Interviewer: What is the target?

Designer: A FeoA-like domain-containing protein from Bacteroidota, named for a family involved in ferrous iron transport. The site is a largely nonpolar surface of strands and loops with charged edges.

Interviewer: The target sequence is MSVADAKTIRLSELPTGTRAVIKEHEQTDFKLTLMEMGCIPGEPVWIEMIAPMGDPMAIQIAGYYLSIRKQDAESIWVEVTPNYPNP

The starting nanobody is QVQLQESGGGLVQPGGSLRLSCAASGDTSNLFLVGWYRQSPGKQRELVATILPGRPTNHVYSVKGRFTISRENAKNAWYLQMNSLKPEDTGVYYCHADDEDGEESWGQGTQVTVSS

This is the structural model for those sequences.
Amino acid sequence: MSVADAKTIRLSELPTGTRAVIKEHEQTDFKLTLMEMGCIPGEPVWIEMIAPMGDPMAIQIAGYYLSIRKQDAESIWVEVTPNYPNP
Amino acid sequence: QVQLQESGGGLVQPGGSLRLSCAASGDTSNLFLVGWYRQSPGKQRELVATILPGRPTNHVYSVKGRFTISRENAKNAWYLQMNSLKPEDTGVYYCHADDEDGEESWGQGTQVTVSS
Repeated sequence: MSVADAKTIRLSELPTGTRAVIKEHEQTDFKLTLMEMGCIPGEPVWIEMIAPMGDPMAIQIAGYYLSIRKQDAESIWVEVTPNYPNP
Repeated sequence: QVQLQESGGGLVQPGGSLRLSCAASGDTSNLFLVGWYRQSPGKQRELVATILPGRPTNHVYSVKGRFTISRENAKNAWYLQMNSLKPEDTGVYYCHADDEDGEESWGQGTQVTVSS
């Protein structure tokens, strides 16, 4: 289950409400800023709402909502955590 | 494009209350995530509270239970009610909005000083 279902996907591909954990960031100019805002490996994350055009996305991270561009979310890899209940 | 203007800052005694207002103008029909940030002396700007404008205001709450963010649809405005203020809350408060097209807007900032 976990290894075969290690669902590492881009944050931009995470279904709304699905719990995941941050795995890694690709190198980008905004990487350090996102990490300072709590988007660090191992941190739980989920998408709370997506704007109608698919961008931007409101994520729940580190106890608050953060607006993130789809382009930025594409550079963030998350591991889906099935069986986590939504809040 | 959205333009933001804060008001309601000032000098208040510890334990007091203030209500900050953010007035939005321009193309306000597409606001997505709105909120308040603050910058205390000697620190980086930090998030205080956020609200998703397409949802009831009782959906968003202050992390510490002393602050409450709220929205008034008819005026394209949102507010930060600050109760039980402490000297640590002193700083410049900025309203912030991100719209559905991904355009980010910031206010000019309003000073809040909590001092006896």

How should I read the results?

Designer: Every structure and outcome is computed, and none has experimental support. Numbering runs sequentially along each chain, without an antibody scheme. Each variant is built on and compared with the best design so far, the reference.

Interviewer: What does F32Y do, in the binder's CDR1?

Designer: It is expected to hurt. F32 rests against target M49, I50, A51, P56, M57 and A58, whereas the tyrosine variant has no reliable placement. The added hydroxyl may suit that nonpolar patch poorly.

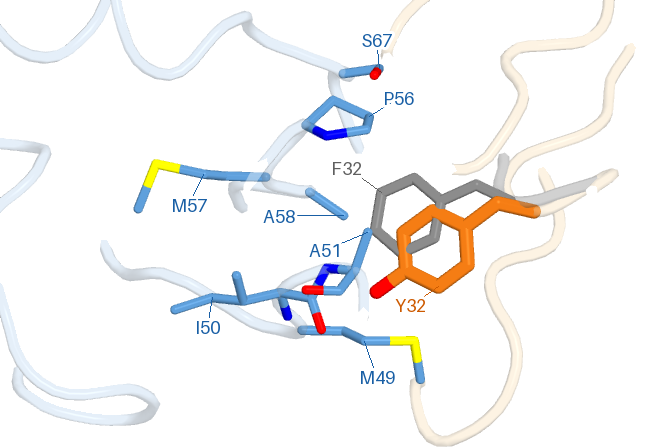
F32Y overlaid on the earlier pose near target M49, P56 and M57, with the old side chain gray, the new orange and target residues blue. Throughout, dashed lines are the polar contacts of just the one model drawn; only those that persist from model to model count as bonds in the text.

Interviewer: And F32H?

Designer: The modelled interaction gets weaker, and the binding position is uncertain. Histidine keeps a ring, but a smaller, more polar one, probably a poorer match for those neighbors.

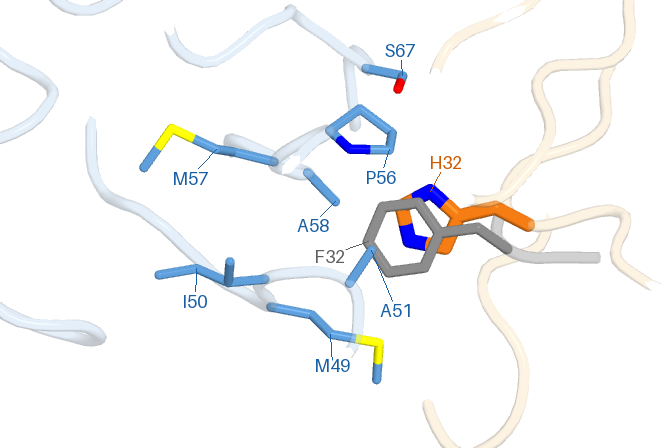
F32H near target M49, P56 and M57.

Interviewer: What about L52Y, in CDR2?

Designer: It gives a poorer predicted binder. Leucine lies against target E48, M49 and A58. With tyrosine no dependable arrangement emerges, so a poor fit for the ring is only an inference.

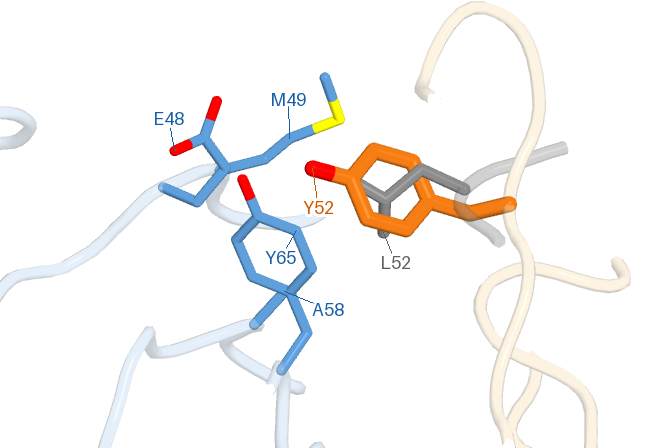
L52Y near target E48, M49 and A58.

Interviewer: How do G54N in CDR2 and D98E in CDR3 fare together?

Designer: The pair is computed to be favorable and joins the reference. Binder position 54 has no consistent target contact before or after. E98 keeps the aspartate's hydrogen bond to target S67 and adds a salt bridge to R69. Its longer reach is a plausible explanation, though neither substitution is isolated.

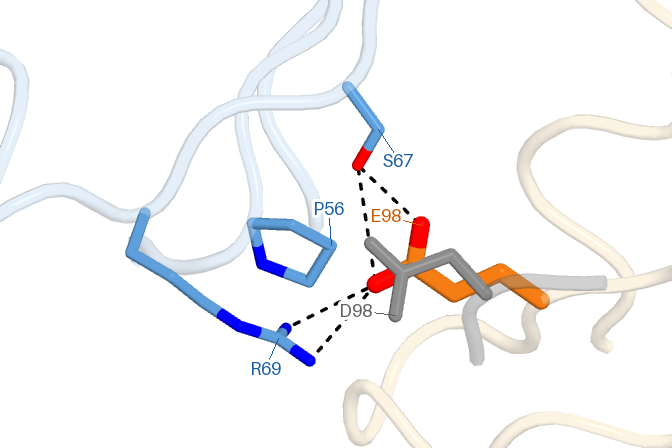
D98E near target P56, S67 and R69.

Interviewer: And F32W with D99N in CDR3?

Designer: Together they are predicted to be harmful. W32 covers the same patch as phenylalanine and adds a hydrogen bond to target S67, while N99 loses the aspartate's faint contact with target P56. These contacts don't explain the decline, and either substitution could be responsible.

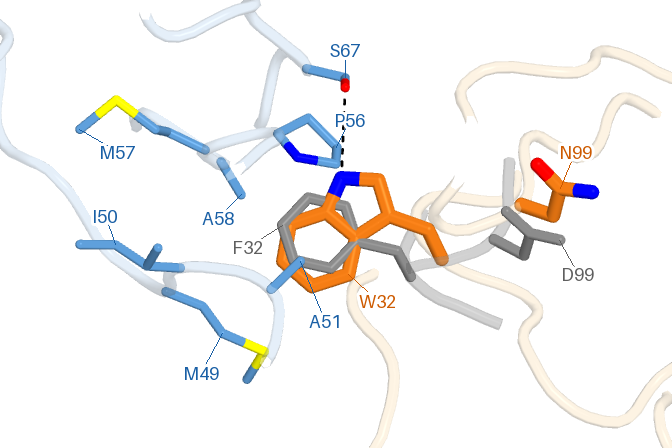
F32W and D99N, with target M49, P56, M57 and S67.

Interviewer: What does D99G do alone?

Designer: It is predicted to be harmless but brings no gain, so D99 stays. Both residues merely graze target P56, suggesting this side chain contributes little. Binder R55 loses its packing on target M49 without evident cost.

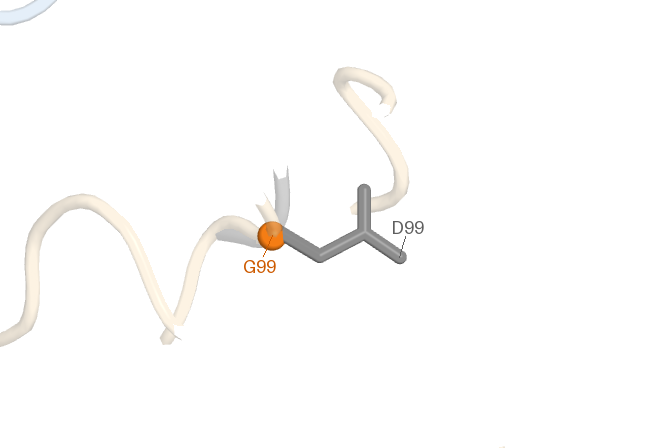
D99G, with no target residue close enough to draw.

Interviewer: What happens with F32P?

Designer: The modelled interaction gets much weaker, with no trustworthy pose. Proline removes the aromatic ring that spans the nonpolar patch, and it could also distort the CDR1 backbone.

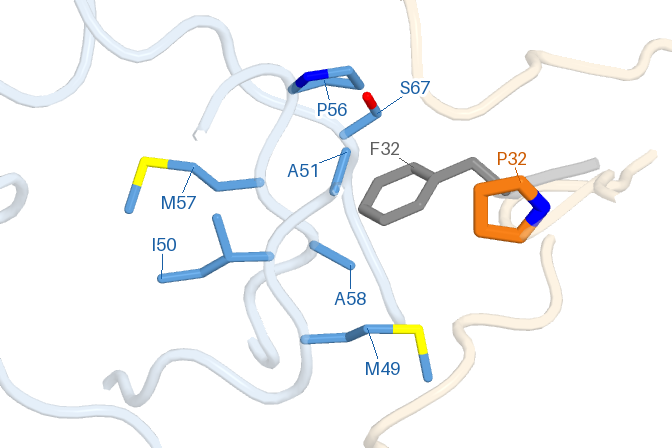
F32P overlaid on the earlier pose near target A51, P56 and M57.

Interviewer: And L33N in CDR1 with E98R?

Designer: That combination is expected to hurt badly. In the reference, L33 lies along target Y65, L66 and S67, and E98 pairs with target R69. The variant cannot be placed reliably. Asparagine may spoil the packing, arginine may repel R69, or both.

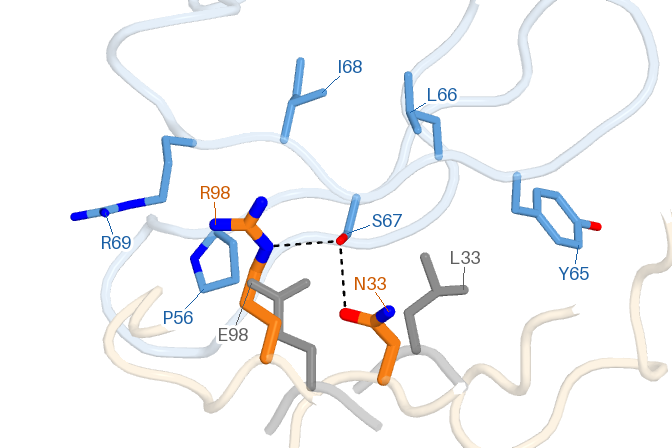
L33N and E98R near target Y65, L66, S67 and R69.

Interviewer: How does F32V compare?

Designer: It is a far poorer predicted binder, without a convincing pose. Valine is nonpolar but short, which suggests the patch needs phenylalanine's reach as well as its hydrophobicity.

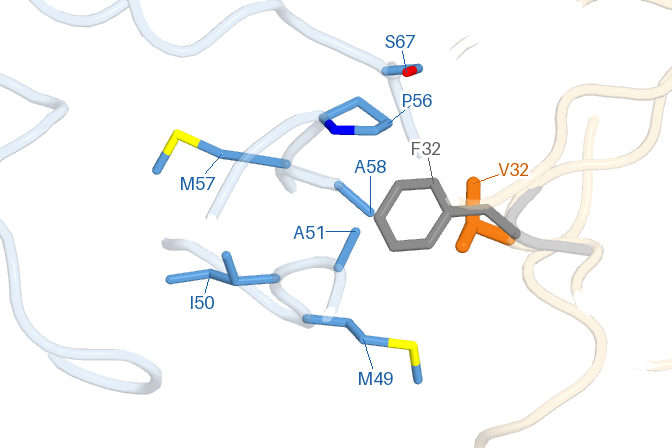
F32V overlaid on the earlier pose near target M49, P56 and A58.

Interviewer: What about R55H, in CDR2?

Designer: It is expected to help and is carried forward. In the reference, arginine forms a salt bridge with target E48 and touches M49. Histidine hydrogen-bonds to E48 and packs against both, while binder N58 gains a hydrogen bond to target Y65. A compact ring may fit this edge better than a long, flexible chain.

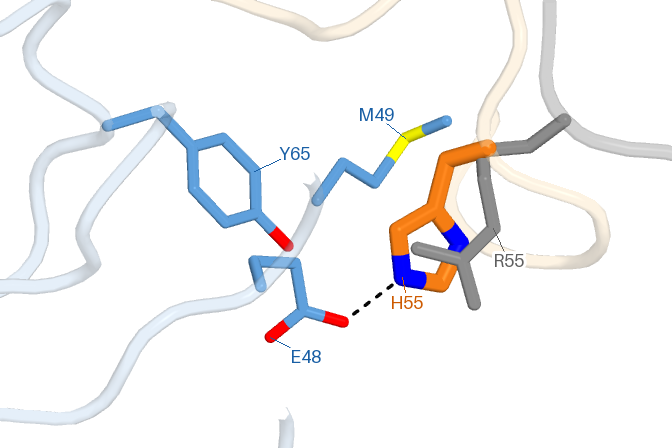
R55H near target E48, M49 and Y65.

Interviewer: And N54S?

Designer: The modelled interaction is essentially unchanged, and N54 stays. Asparagine and serine both just brush target M49, so there is probably little to gain or lose.

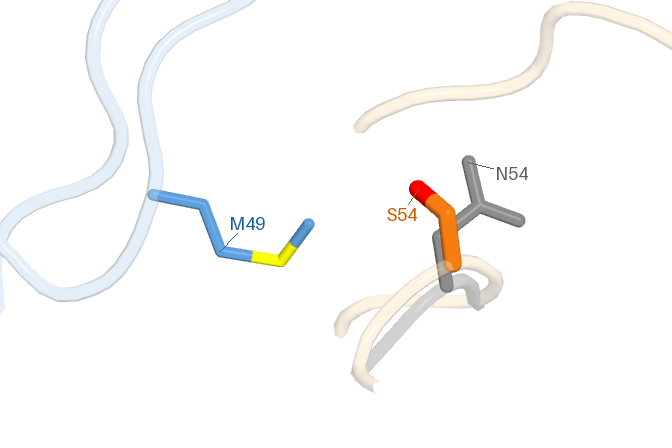
N54S beside target M49.

Interviewer: What does F32S do?

Designer: It is computed to be strongly unfavorable, and the nanobody has no well-defined placement. Small, polar serine offers neither the surface nor the chemistry that the patch around target P56 and M57 appears to need.

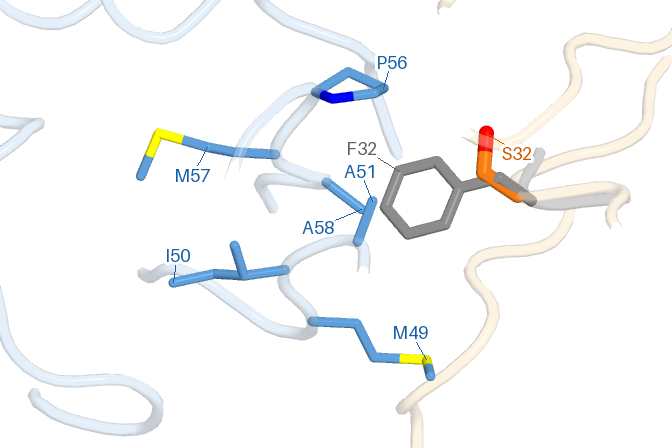
F32S overlaid on the earlier pose near target M49, P56 and M57.

Interviewer: And G102W, in CDR3?

Designer: The modelled interaction gets stronger, making this the reference. Glycine only skims target P56 and R69. Tryptophan lies against D55, P56, S67, I68 and R69 and hydrogen-bonds to D55. Binder F32 exchanges target M49 and I50 for S67, and binder E100 loses target P52. The newly covered surface apparently outweighs those losses.

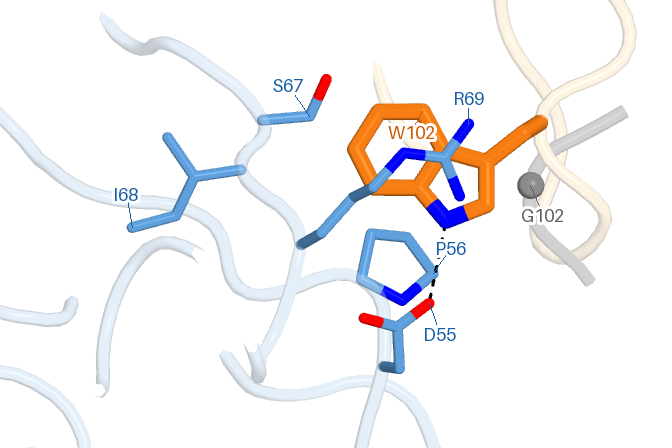
G102W near target D55, P56, S67, I68 and R69.

Interviewer: What about E100Q, in the same loop?

Designer: It is predicted to be harmful. Glutamate and glutamine both touch target A51. Elsewhere, binder F32, P53 and N54 pick up target M49, while H55 loses it and F32 leaves target S67. The charge may matter indirectly, but the contacts offer no clear reason.

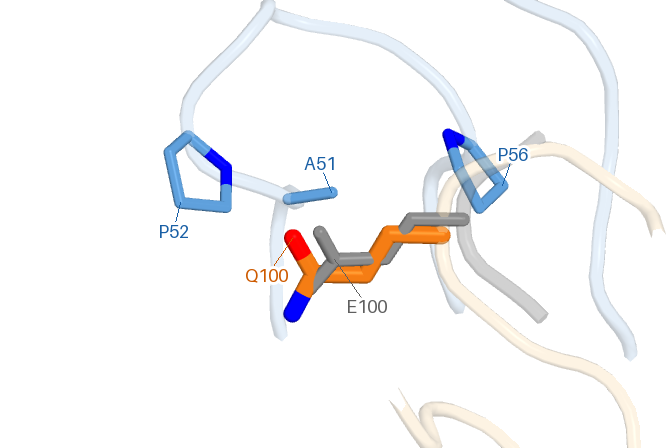
E100Q near target A51, P52 and P56.

Interviewer: How does L33A with W102M fare?

Designer: It is a much poorer predicted binder, with no credible pose. Alanine shortens the side chain lying along target Y65 to S67, and methionine lacks tryptophan's broad ring and its hydrogen-bond donor for target D55. Their separate effects are unknown.

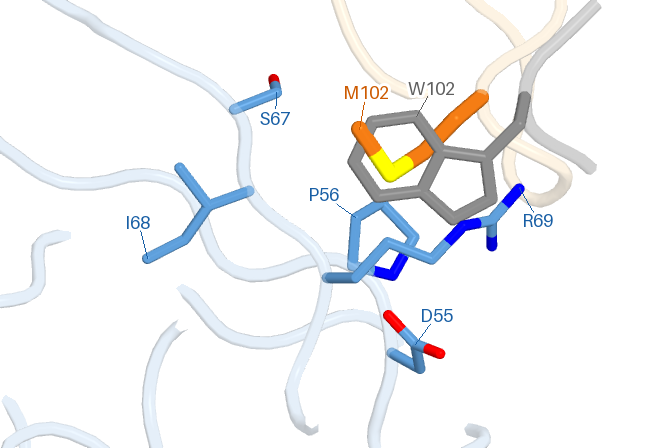
W102M near target D55, P56 and R69.

Interviewer: And N54T?

Designer: It is computed to be neutral and is not adopted. Threonine, like asparagine, makes only glancing contact with target M49, consistent with a peripheral position.

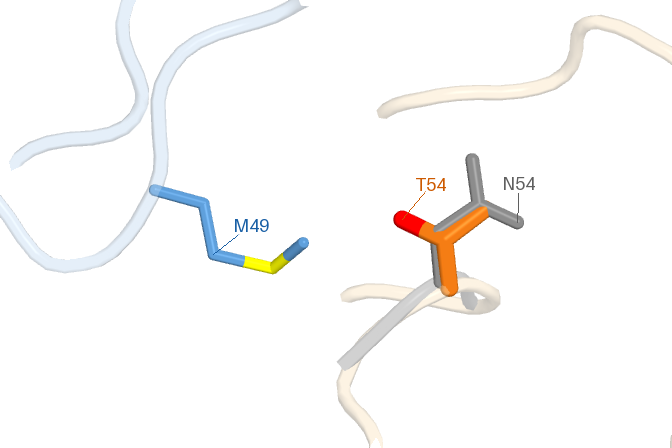
N54T beside target M49.

Interviewer: What does L52R do?

Designer: It is expected to hurt considerably. Leucine now sits among target E48, M49, A58 and Y65, and the arginine variant finds no dependable position. Despite the nearby acid, a long, charged side chain seems ill-suited to this mostly nonpolar spot.

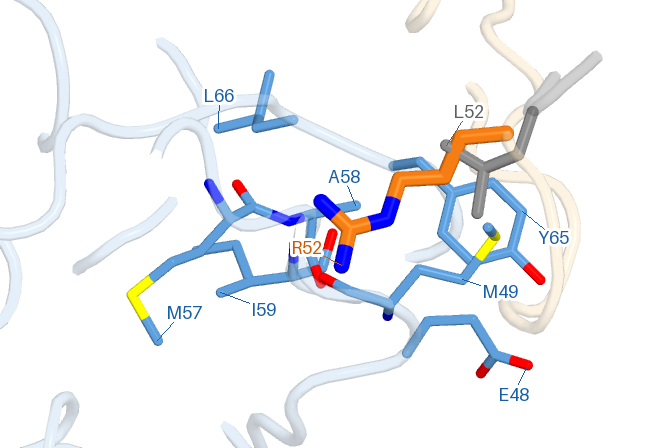
L52R overlaid on the earlier pose near target E48, M49, A58 and Y65.

Interviewer: And L52N?

Designer: The modelled interaction gets far weaker. Asparagine keeps only target M49 from leucine's contacts. Binder H55 loses its hydrogen bond and packing with target E48, and binder F32 trades target S67 for M49. Leucine's nonpolar shape may therefore both fill this space and steady its neighbors.

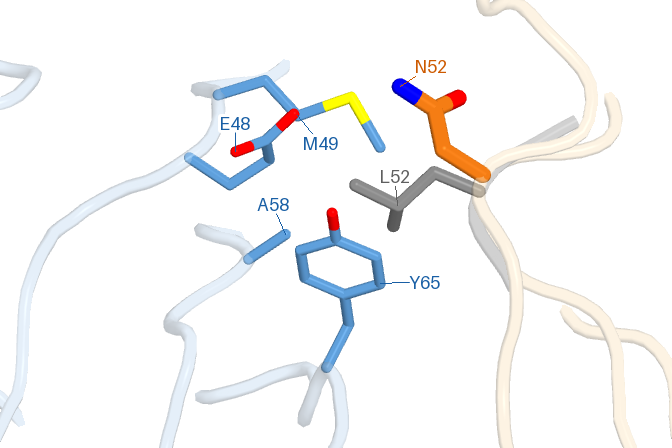
L52N near target E48, M49, A58 and Y65.

Interviewer: What about T50S, in CDR2?

Designer: It is predicted to be harmless, without an advantage, so T50 stays. Serine keeps the hydrogen bond to the backbone of target Y65 but loses the packing against that residue. Threonine's methyl group seems dispensable.

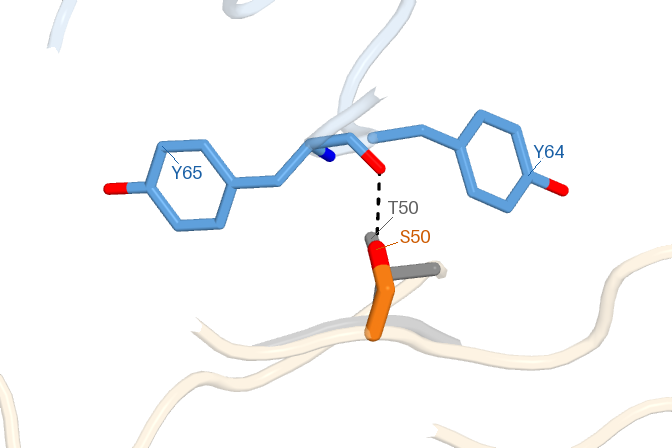
T50S near target Y64 and Y65.

Interviewer: Which design comes out best overall?

Designer: The one carrying G54N, R55H, D98E and G102W. It is a far better predicted binder than the start, though confidence in its interface is only moderate.

Its sequence is QVQLQESGGGLVQPGGSLRLSCAASGDTSNLFLVGWYRQSPGKQRELVATILPNHPTNHVYSVKGRFTISRENAKNAWYLQMNSLKPEDTGVYYCHAEDEDWEESWGQGTQVTVSS

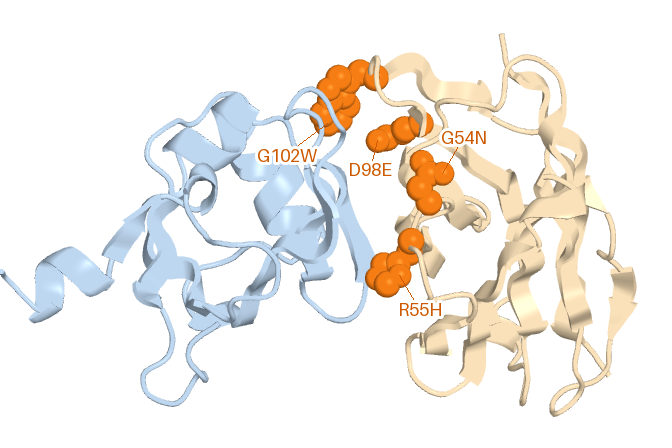
The final complex, with the target pale blue, the binder pale orange and side chains that differ from the start as orange spheres.

Interviewer: So what does this target want from a binder?

Designer: The predictions favor a nonpolar core, with binder F32 over target A51 and P56 to A58, binder L52 between target M49, A58 and Y65, and binder W102 across target P56 and S67 to R69. L33 also packs there, though its substitutions all come paired with others.

Around that core they favor hydrogen bonds from binder H55 to target E48, W102 to D55, E98 to S67, and a small hydroxyl side chain at 50 to the Y65 backbone. E98's salt bridge is absent from the final model, so it is a less certain feature. Binder N58 and framework Y61 also contact target Y65, and framework L47 meets target M37 and Y64, but these positions are not varied.

Binder position 54 accepts small polar residues, and 99 accepts glycine. The predictions argue against small or polar replacements for F32, polar or bulkier replacements for L52, and swapping E100 for glutamine.